# Reading an antibody interface on a Mor domain protein

A helical glutamate, flanked in sequence by an aspartate and a tyrosine, marks the site examined here. The target is a Mor transcription activator domain-containing protein, possibly just one domain of it, and the binder is an antibody Fv. All structures and outcomes are model predictions, untested by experiment.

Target sequence: MNAYELLILNRNILQVMDGVSLDVGDVKYIPVYQDYVRLSQEGHKKTYIMQYLSDEYNIAERTIYRIIDKFSTTVNI

Starting antibody: VH: QVQLVQSGAELKKPGSSVKVSCKASGYIFTFIIMNWVKQAPGQGLEWIGRIAPSLDNTHYNQDFKDKATLTVDKSTNTAYMELSSLRSEDTAVYYCARREAPRFADWGQGTLVTVSS VL: DIQMTQSPSTLSASVGDRVTITCKASENIENSLSWYQQKPGKAPKLLIYGASNLQTGVPSRFSGSGSGTDFTLTISSLQPDDFATYYCGQFRRGRSTFGQGTKVEVK

Here is the predicted structure of the unmutated complex.
Amino acid sequence: MNAYELLILNRNILQVMDGVSLDVGDVKYIPVYQDYVRLSQEGHKKTYIMQYLSDEYNIAERTIYRIIDKFSTTVNI
Amino acid sequence: QVQLVQSGAELKKPGSSVKVSCKASGYIFTFIIMNWVKQAPGQGLEWIGRIAPSLDNTHYNQDFKDKATLTVDKSTNTAYMELSSLRSEDTAVYYCARREAPRFADWGQGTLVTVSS
Amino acid sequence: DIQMTQSPSTLSASVGDRVTITCKASENIENSLSWYQQKPGKAPKLLIYGASNLQTGVPSRFSGSGSGTDFTLTISSLQPDDFATYYCGQFRRGRSTFGQGTKVEVK
């Protein structure tokens, strides 16, 4: 399979991702979002969670908010 | 179940280095926040640092910044800690531990590093 | 760094005793405290997280309480399996710190 065939096979998913500004490289942030969900379910304050994630992953808090907002967006396939 | 299996005991001379391994299974390796903890003989626990493989970044306890280097090999699901310029006070059991934010949920069995002076 | 101070350092107890161990943080850590058990030659084992939540598989005789700076681990009726060293630990500002440990030994 070449890169052209990979794009054609996945064109519908790639268009959905583009529509919500989700990049393939965003997979590296999956553990950030998983920690957010679990810390939220365990009742931690949002300010604590954002500071925790910023420290753990060395990502600015503003970027953490952006990642969480993006990953929380509903998509239709 | 998550399992962390560490390399065997090491006997080293002062001034040398050692690389301790921690092989992970039972979880997606790139999602593991791997931590390293030192326990000197008869002493408590001291956090060395952590590595986040998904973001390829590290954070160190300042006391270990010039002593320890944390790396990963994603192809073998293995985390490494290298200790440089070994001294007798580096004699300890070293643990790898998975952080399940913010707690250390899973621990390796420990690796004894002995530095004879 | 946030310093964690445990007391007592060593505690002699008998099976059936109620055991209480305290941990004091040098600043407010809210409820972000974990308790660990360690037996000789073994890795630490998580007992309590979030100050008061029992980790899966941990016997109900273990309980945790406290918030802010003062925390307590309680063993309601000590069992032979509970003779071990206990540590509190926290993570804030990118750093983990642990208490010095409390050794619970046979009286």

HC and LC denote the antibody's heavy and light chains, each numbered sequentially. Every round is built on and compared with the reference, the best design so far.

## Round 1: HC A52I

Under HC A52I, predicted affinity goes down. In CDR-H2, the alanine only grazes target Y57, whereas isoleucine rests against it. HC E100 gains a salt bridge to target R38, but HC L55 leaves target I59, and hydrogen bonds involving HC R50 and A101 disappear. The branched side chain may win its contact by displacing its neighbours.

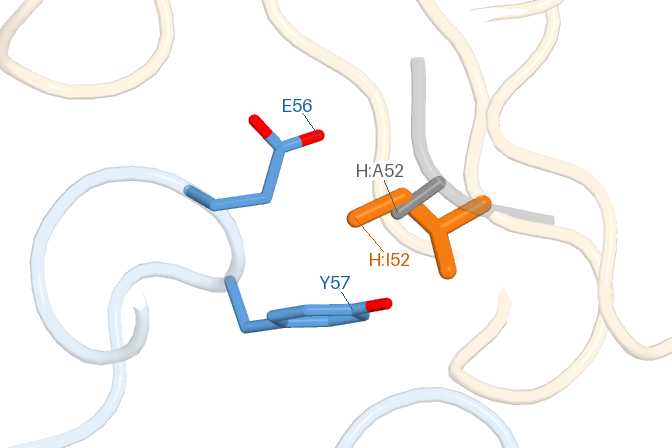
HC A52I near target E56 and Y57, with the old side chain gray, the new one orange and target residues blue. Only one of the repeated predictions is pictured each time, with dashes for its possible hydrogen bonds; only those that persist from model to model count as bonds in the text.

## Round 2: HC A101N, LC Y49N, LC R92V

One would expect this variant to bind much more weakly than the reference. Originally, HC A101 in CDR-H3 nestles among target D35, L39 and Y52, its backbone hydrogen bonded to target R38. LC Y49 brushes target E42, and LC R92 lies against target Y48. The variant cannot be placed reliably. Asparagine may be too large or polar for the alanine's niche, but no substitution is isolated.

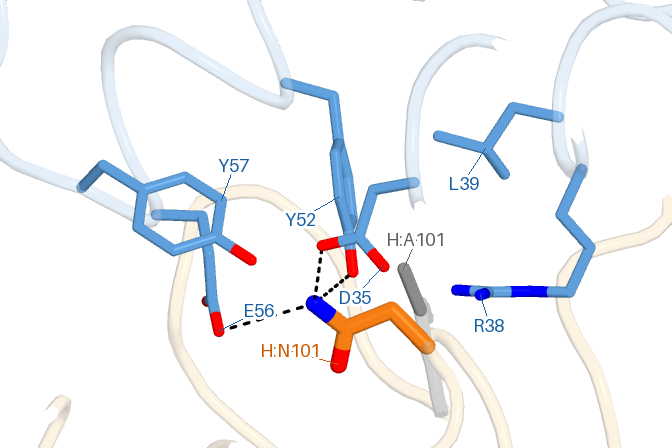
HC A101N with target D35, R38, L39, Y52, E56 and Y57.

## Round 3: LC G94E

The prediction for LC G94E is a decline from the reference. This CDR-L3 glycine scarcely reaches target D55, while glutamate brings a negative charge right against it. Repulsion is a likely cost. HC R99 gains a hydrogen bond to target Y52, but HC R50 loses its bond to the target D55 backbone.

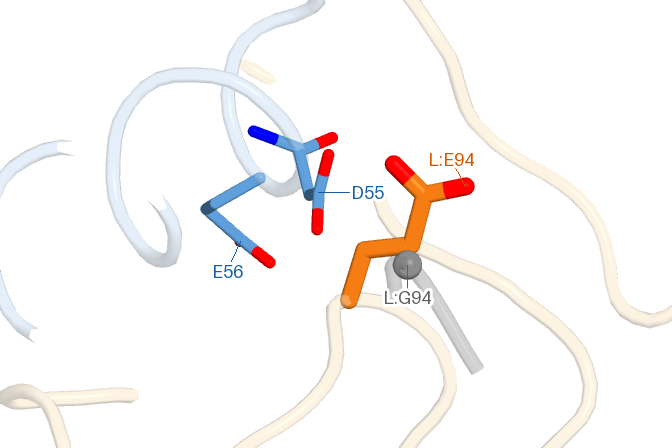
LC G94E beside target D55 and E56.

## Round 4: HC Y27H, HC N57R, HC E100I

Modelling finds that these substitutions hurt binding badly. In the reference, HC Y27 skims target Q34, HC N57 hydrogen bonds to the backbone of target Y57, and HC E100 leans on target R38. No dependable complex emerges afterwards. Losing the asparagine's bond or the acid beside R38 could each contribute.

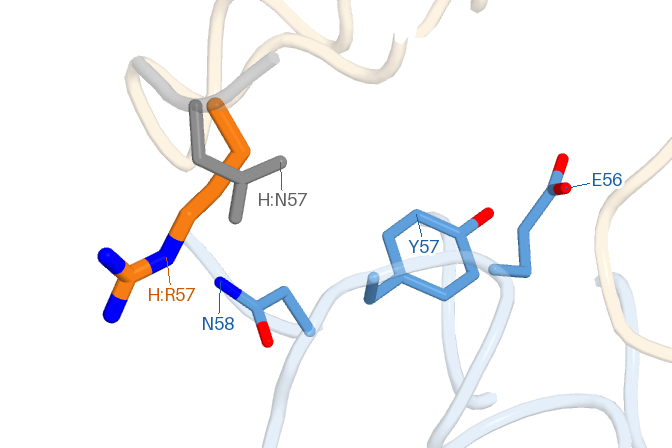
HC N57R with target E56, Y57 and N58.

## Round 5: HC A52P

Here HC A52P sharply lowers predicted binding. The alanine's slight contact with target Y57 gives way to an uncertain binding mode. Proline restricts the backbone and could distort CDR-H2. Together with the isoleucine result, this suggests a position best left small and unconstrained.

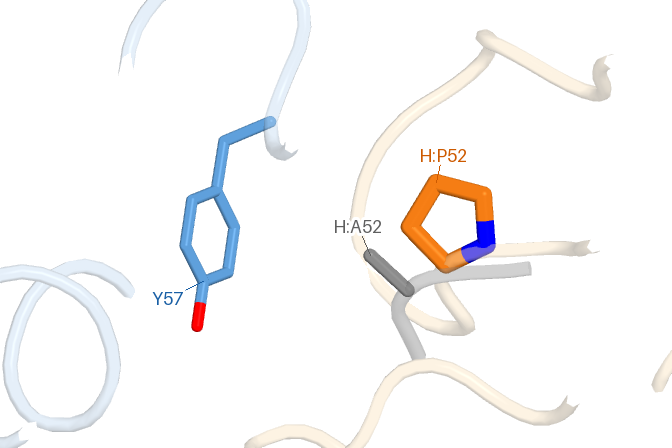
HC A52P next to target Y57.

## Round 6: HC I33F

Under HC I33F, computed affinity drops steeply. The CDR-H1 isoleucine sits against target E56 and Y57, and with phenylalanine the model finds no convincing arrangement. Both side chains are hydrophobic, so the likelier problem is fitting a broad, rigid ring into this space.

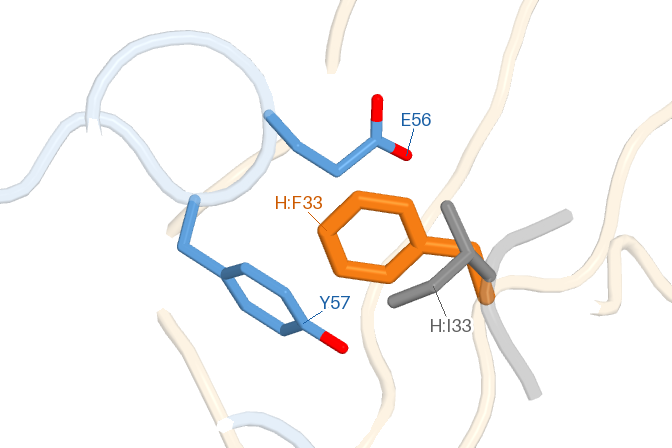
HC I33F with target E56 and Y57.

## Round 7: HC L55W, HC P102I, HC R103Y

This variant is expected to bind more weakly than the reference. HC W55 keeps the leucine's partners, target K28, Y29, Y57 and I59. HC I102 adds target L39 to the proline's contact with target Y52. HC Y103 trades a salt bridge to target E42 for a hydrogen bond.

Nearby, HC N57 gains backbone hydrogen bonds, but HC S54 loses its hold on target K28 and P31. Crowding by tryptophan or the lost positive charge might outweigh the gains.

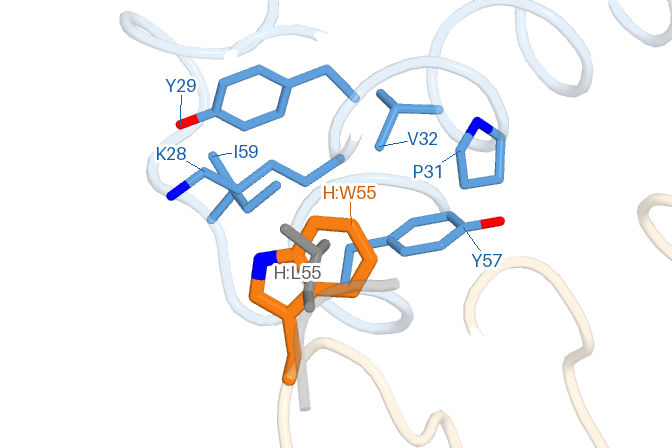
HC L55W among target K28, Y29, P31, V32, Y57 and I59.

## Round 8: HC F31L

For HC F31L, the affinity forecast is a step down. The CDR-H1 phenylalanine spans target I30, P31 and Q34. Leucine keeps I30 and P31 but misses Q34, and HC I33 slips off target E56. The ring's breadth seems useful on this stretch of helix.

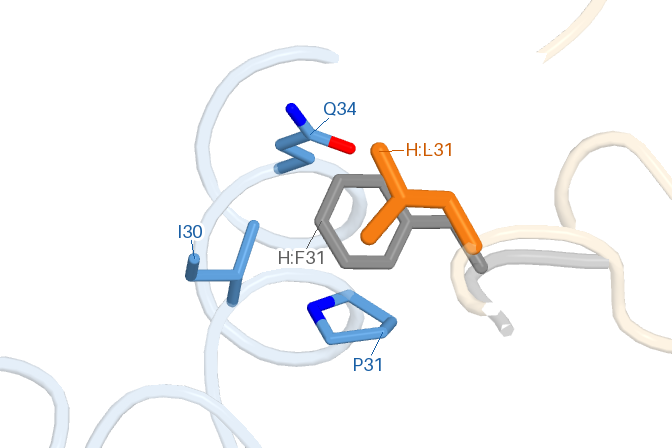
HC F31L against target I30, P31 and Q34.

## Round 9: HC R99Q, LC F91H, LC G94D

When evaluated computationally, this combination hurts binding. Beforehand, HC R99 forms a salt bridge with target E56, LC F91 meets target Y52, and LC G94 lies near target D55. The variant's placement is uncertain. Removing a positive charge and adding an acid near these acidic residues plausibly hurts, echoing round 3, though the histidine may also matter.

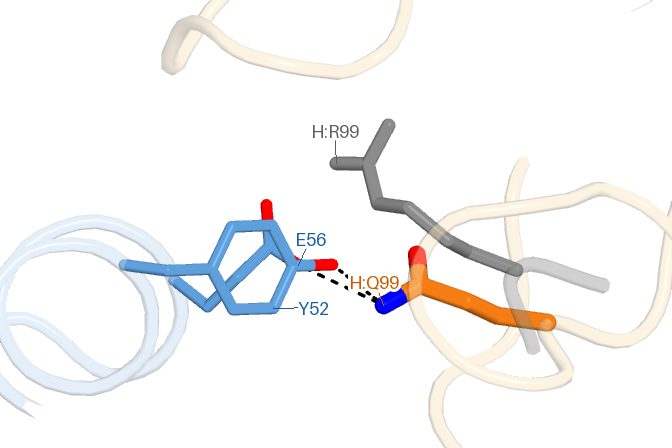
HC R99Q with target Y52 and E56.

## Round 10: HC L55Q

Here HC L55Q greatly reduces modelled binding. Leucine fills a largely nonpolar patch formed by target K28, Y29, Y57 and I59, and glutamine yields no trustworthy complex. Its amide probably pays to shed water without finding good partners there.

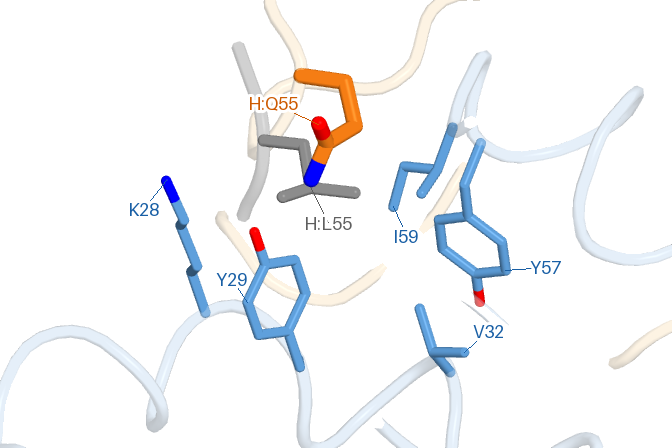
HC L55Q among target K28, Y29, V32, Y57 and I59.

## Round 11: HC R103L

Under HC R103L, predicted affinity falls a long way. This CDR-H3 arginine forms a salt bridge with target E42 while lying close to the like charge of target R38. Leucine would remove both interactions, and the model no longer settles on a complex. The attraction apparently outweighs the repulsion.

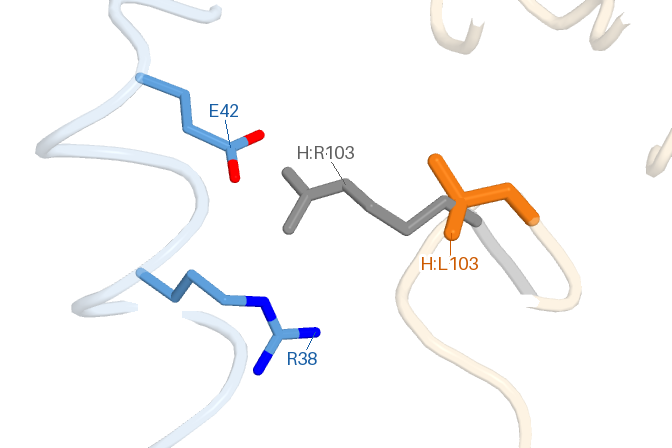
HC R103L near target R38 and E42.

## Round 12: HC P102M, LC S32G, LC R92V

One would expect this variant to bind more tightly, and it becomes the reference. Where HC P102 meets only target Y52, methionine reaches target L39, Y48 and Y52. LC G32 and V92 give up their predecessors' close contact with target Y48.

Elsewhere, HC Y27 gains a hydrogen bond to target Q34 and HC E100 a salt bridge to target R38, while the HC A101 backbone switches from target R38 to D35. Flexible methionine may fill a hydrophobic hollow as the smaller LC residues make room, but the credit cannot be divided.

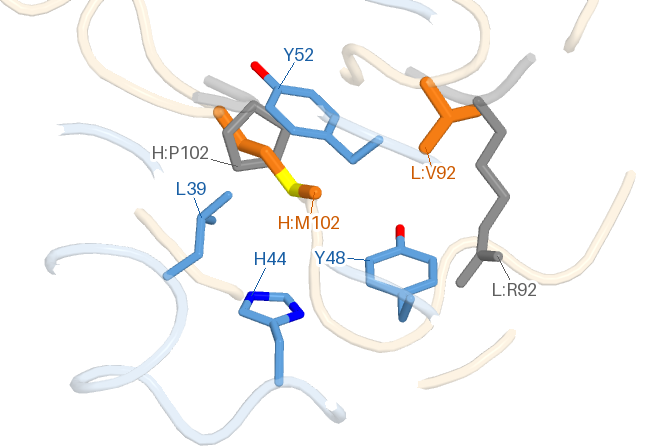
HC P102M and LC R92V with target L39, H44, Y48 and Y52.

## Round 13: LC N31R

The prediction for LC N31R is an improvement, so it is carried forward. In CDR-L1, asparagine brushes target H44, and arginine extends to target E42 as well, though still lightly. HC Y27 also gains a hydrogen bond to target R38. A positive charge near E42 may help even without a steady salt bridge.

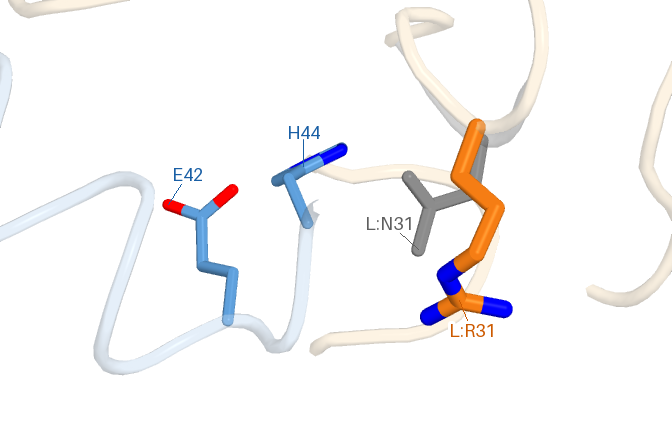
LC N31R near target E42 and H44.

## Round 14: LC Y49L

In the model, LC Y49L hurts binding. This framework tyrosine now rests against target E42, which the shorter leucine hardly reaches. HC Y27 loses its bond to target R38, and HC L55 parts from target I59. The ring likely supports this edge of the interface despite lying outside the CDRs.

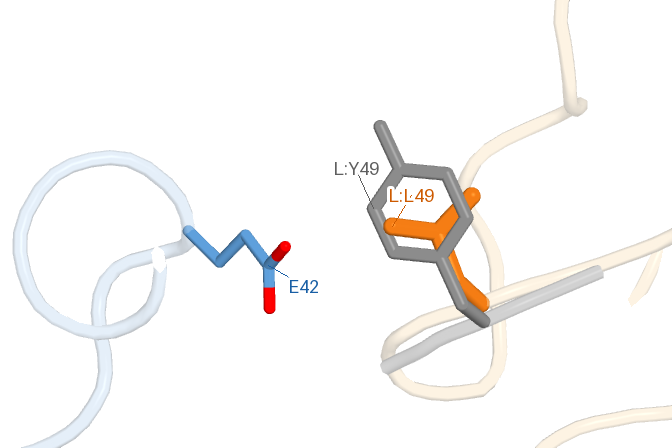
LC Y49L beside target E42.

## Round 15: HC T30E

Here HC T30E raises predicted binding and joins the reference. Neither threonine nor glutamate makes steady target contact from this CDR-H1 position. However, HC R99 gains a salt bridge to target D35 and a hydrogen bond to target Y57, while the bond from HC Y27 to target R38 and the contact of HC L55 with target I59 lapse. The effect appears indirect, and the contacts do not reveal its route.

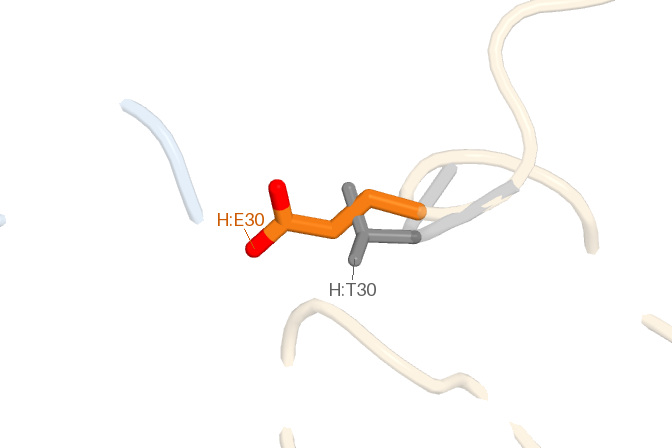
HC T30E, with no target residue close enough to be drawn.

## Round 16: HC I33T, HC R99K, LC F91S

Under these substitutions, computed affinity goes down. HC T33 keeps target Y57 but loses the isoleucine's contact with target P31. HC K99 retains the salt bridge to target E56, without arginine's links to target D35, Y52 and Y57. LC position 91 stays marginal to target Y52. Lysine preserves charge but lacks arginine's spread of hydrogen bond donors, which may account for part of the decline.

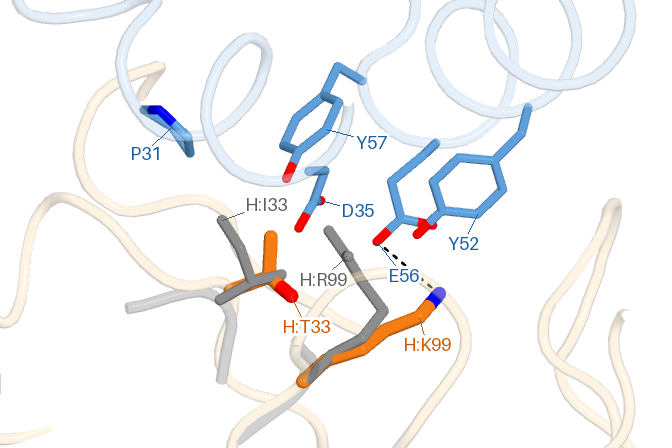
HC R99K and I33T with target P31, D35, Y52, E56 and Y57.

## Round 17: HC L55F, HC R99K, LC G32S

This variant is expected to bind far more weakly than the reference. HC F55 gains target I59 but loses target K28, and neighbouring HC S54 and N57 lose their hydrogen bonds to the backbones of target K28 and Y57, respectively. HC K99 again holds only target E56. A new hydrogen bond from LC S32 to target Y48 does not compensate. As in round 7, a ring at HC position 55 may unsettle CDR-H2, though it is never tested alone.

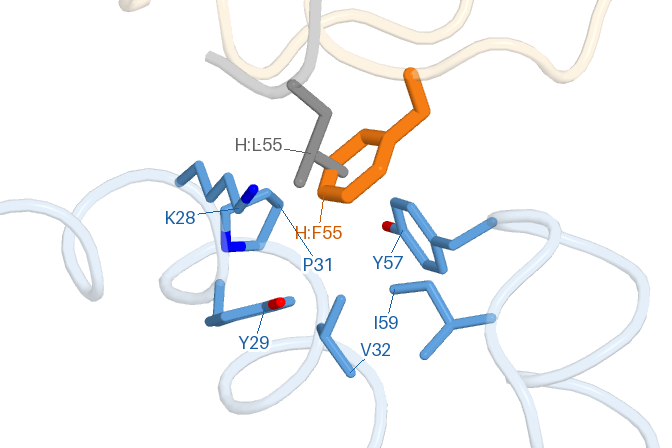
HC L55F among target K28, Y29, P31, V32, Y57 and I59.

## Round 18: HC I32M

The forecast for HC I32M is a large decline. Isoleucine has no steady target contact, whereas methionine reaches target R38. Meanwhile HC Y27 loses its bond to target Q34, HC F31 leaves target P31, and HC R50 sits less snugly against target E56. The isoleucine may brace CDR-H1 from within, a role that an added contact cannot replace.

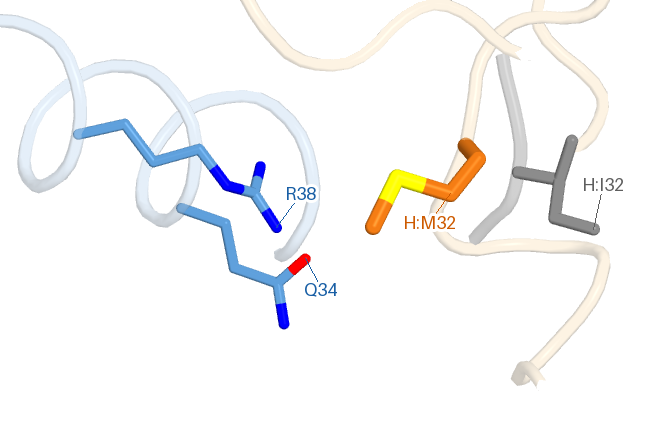
HC I32M with target Q34 and R38.

## What this target wants from a binder

The best design comes from round 15 and carries HC T30E and P102M with LC N31R, S32G and R92V. It is predicted to bind far better than the start, with a confidently modelled interface.

Final antibody: VH: QVQLVQSGAELKKPGSSVKVSCKASGYIFEFIIMNWVKQAPGQGLEWIGRIAPSLDNTHYNQDFKDKATLTVDKSTNTAYMELSSLRSEDTAVYYCARREAMRFADWGQGTLVTVSS VL: DIQMTQSPSTLSASVGDRVTITCKASENIERGLSWYQQKPGKAPKLLIYGASNLQTGVPSRFSGSGSGTDFTLTISSLQPDDFATYYCGQFVRGRSTFGQGTKVEVK

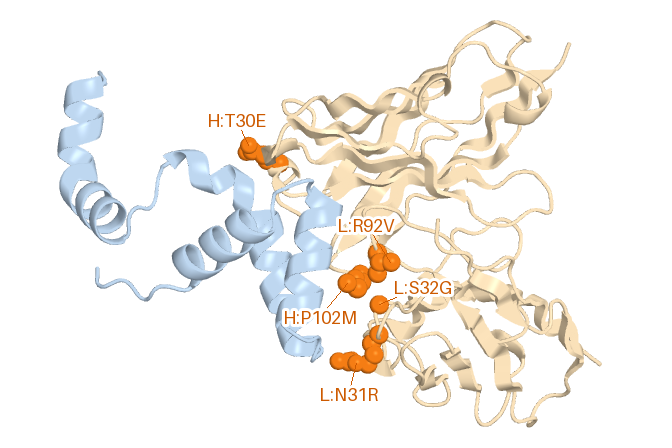
The whole final complex, with the target pale blue, the binder pale orange and side chains that differ from the start as orange spheres.

The predictions favor arginines facing the target's acids. HC R50 and R99 engage target E56, with R99 also reaching target D35, Y52 and Y57. HC R103 pairs with target E42, while LC R31 hydrogen bonds to the backbone of target E42 and G43. Conversely, HC E100 answers target R38.

Nonpolar surfaces favor a close fit: leucine at HC 55 against target K28, Y29 and Y57, phenylalanine at HC 31 over target I30 and P31, and isoleucine at HC 33 against target P31 and Y57. Methionine at HC 102 suits target L39, Y48 and Y52, at least alongside LC G32 and V92. HC S54 and N57 add polar links to the target backbone. Around these contacts, the predictions prefer HC E30, I32 and A52, and LC Y49.

They disfavor an acid beside target D55, glutamine at HC 55, a phenyl ring at HC 33, bulk or proline at HC 52, and losing the charge at HC 103. Throughout, a new contact is worth judging by what its neighbours keep or lose.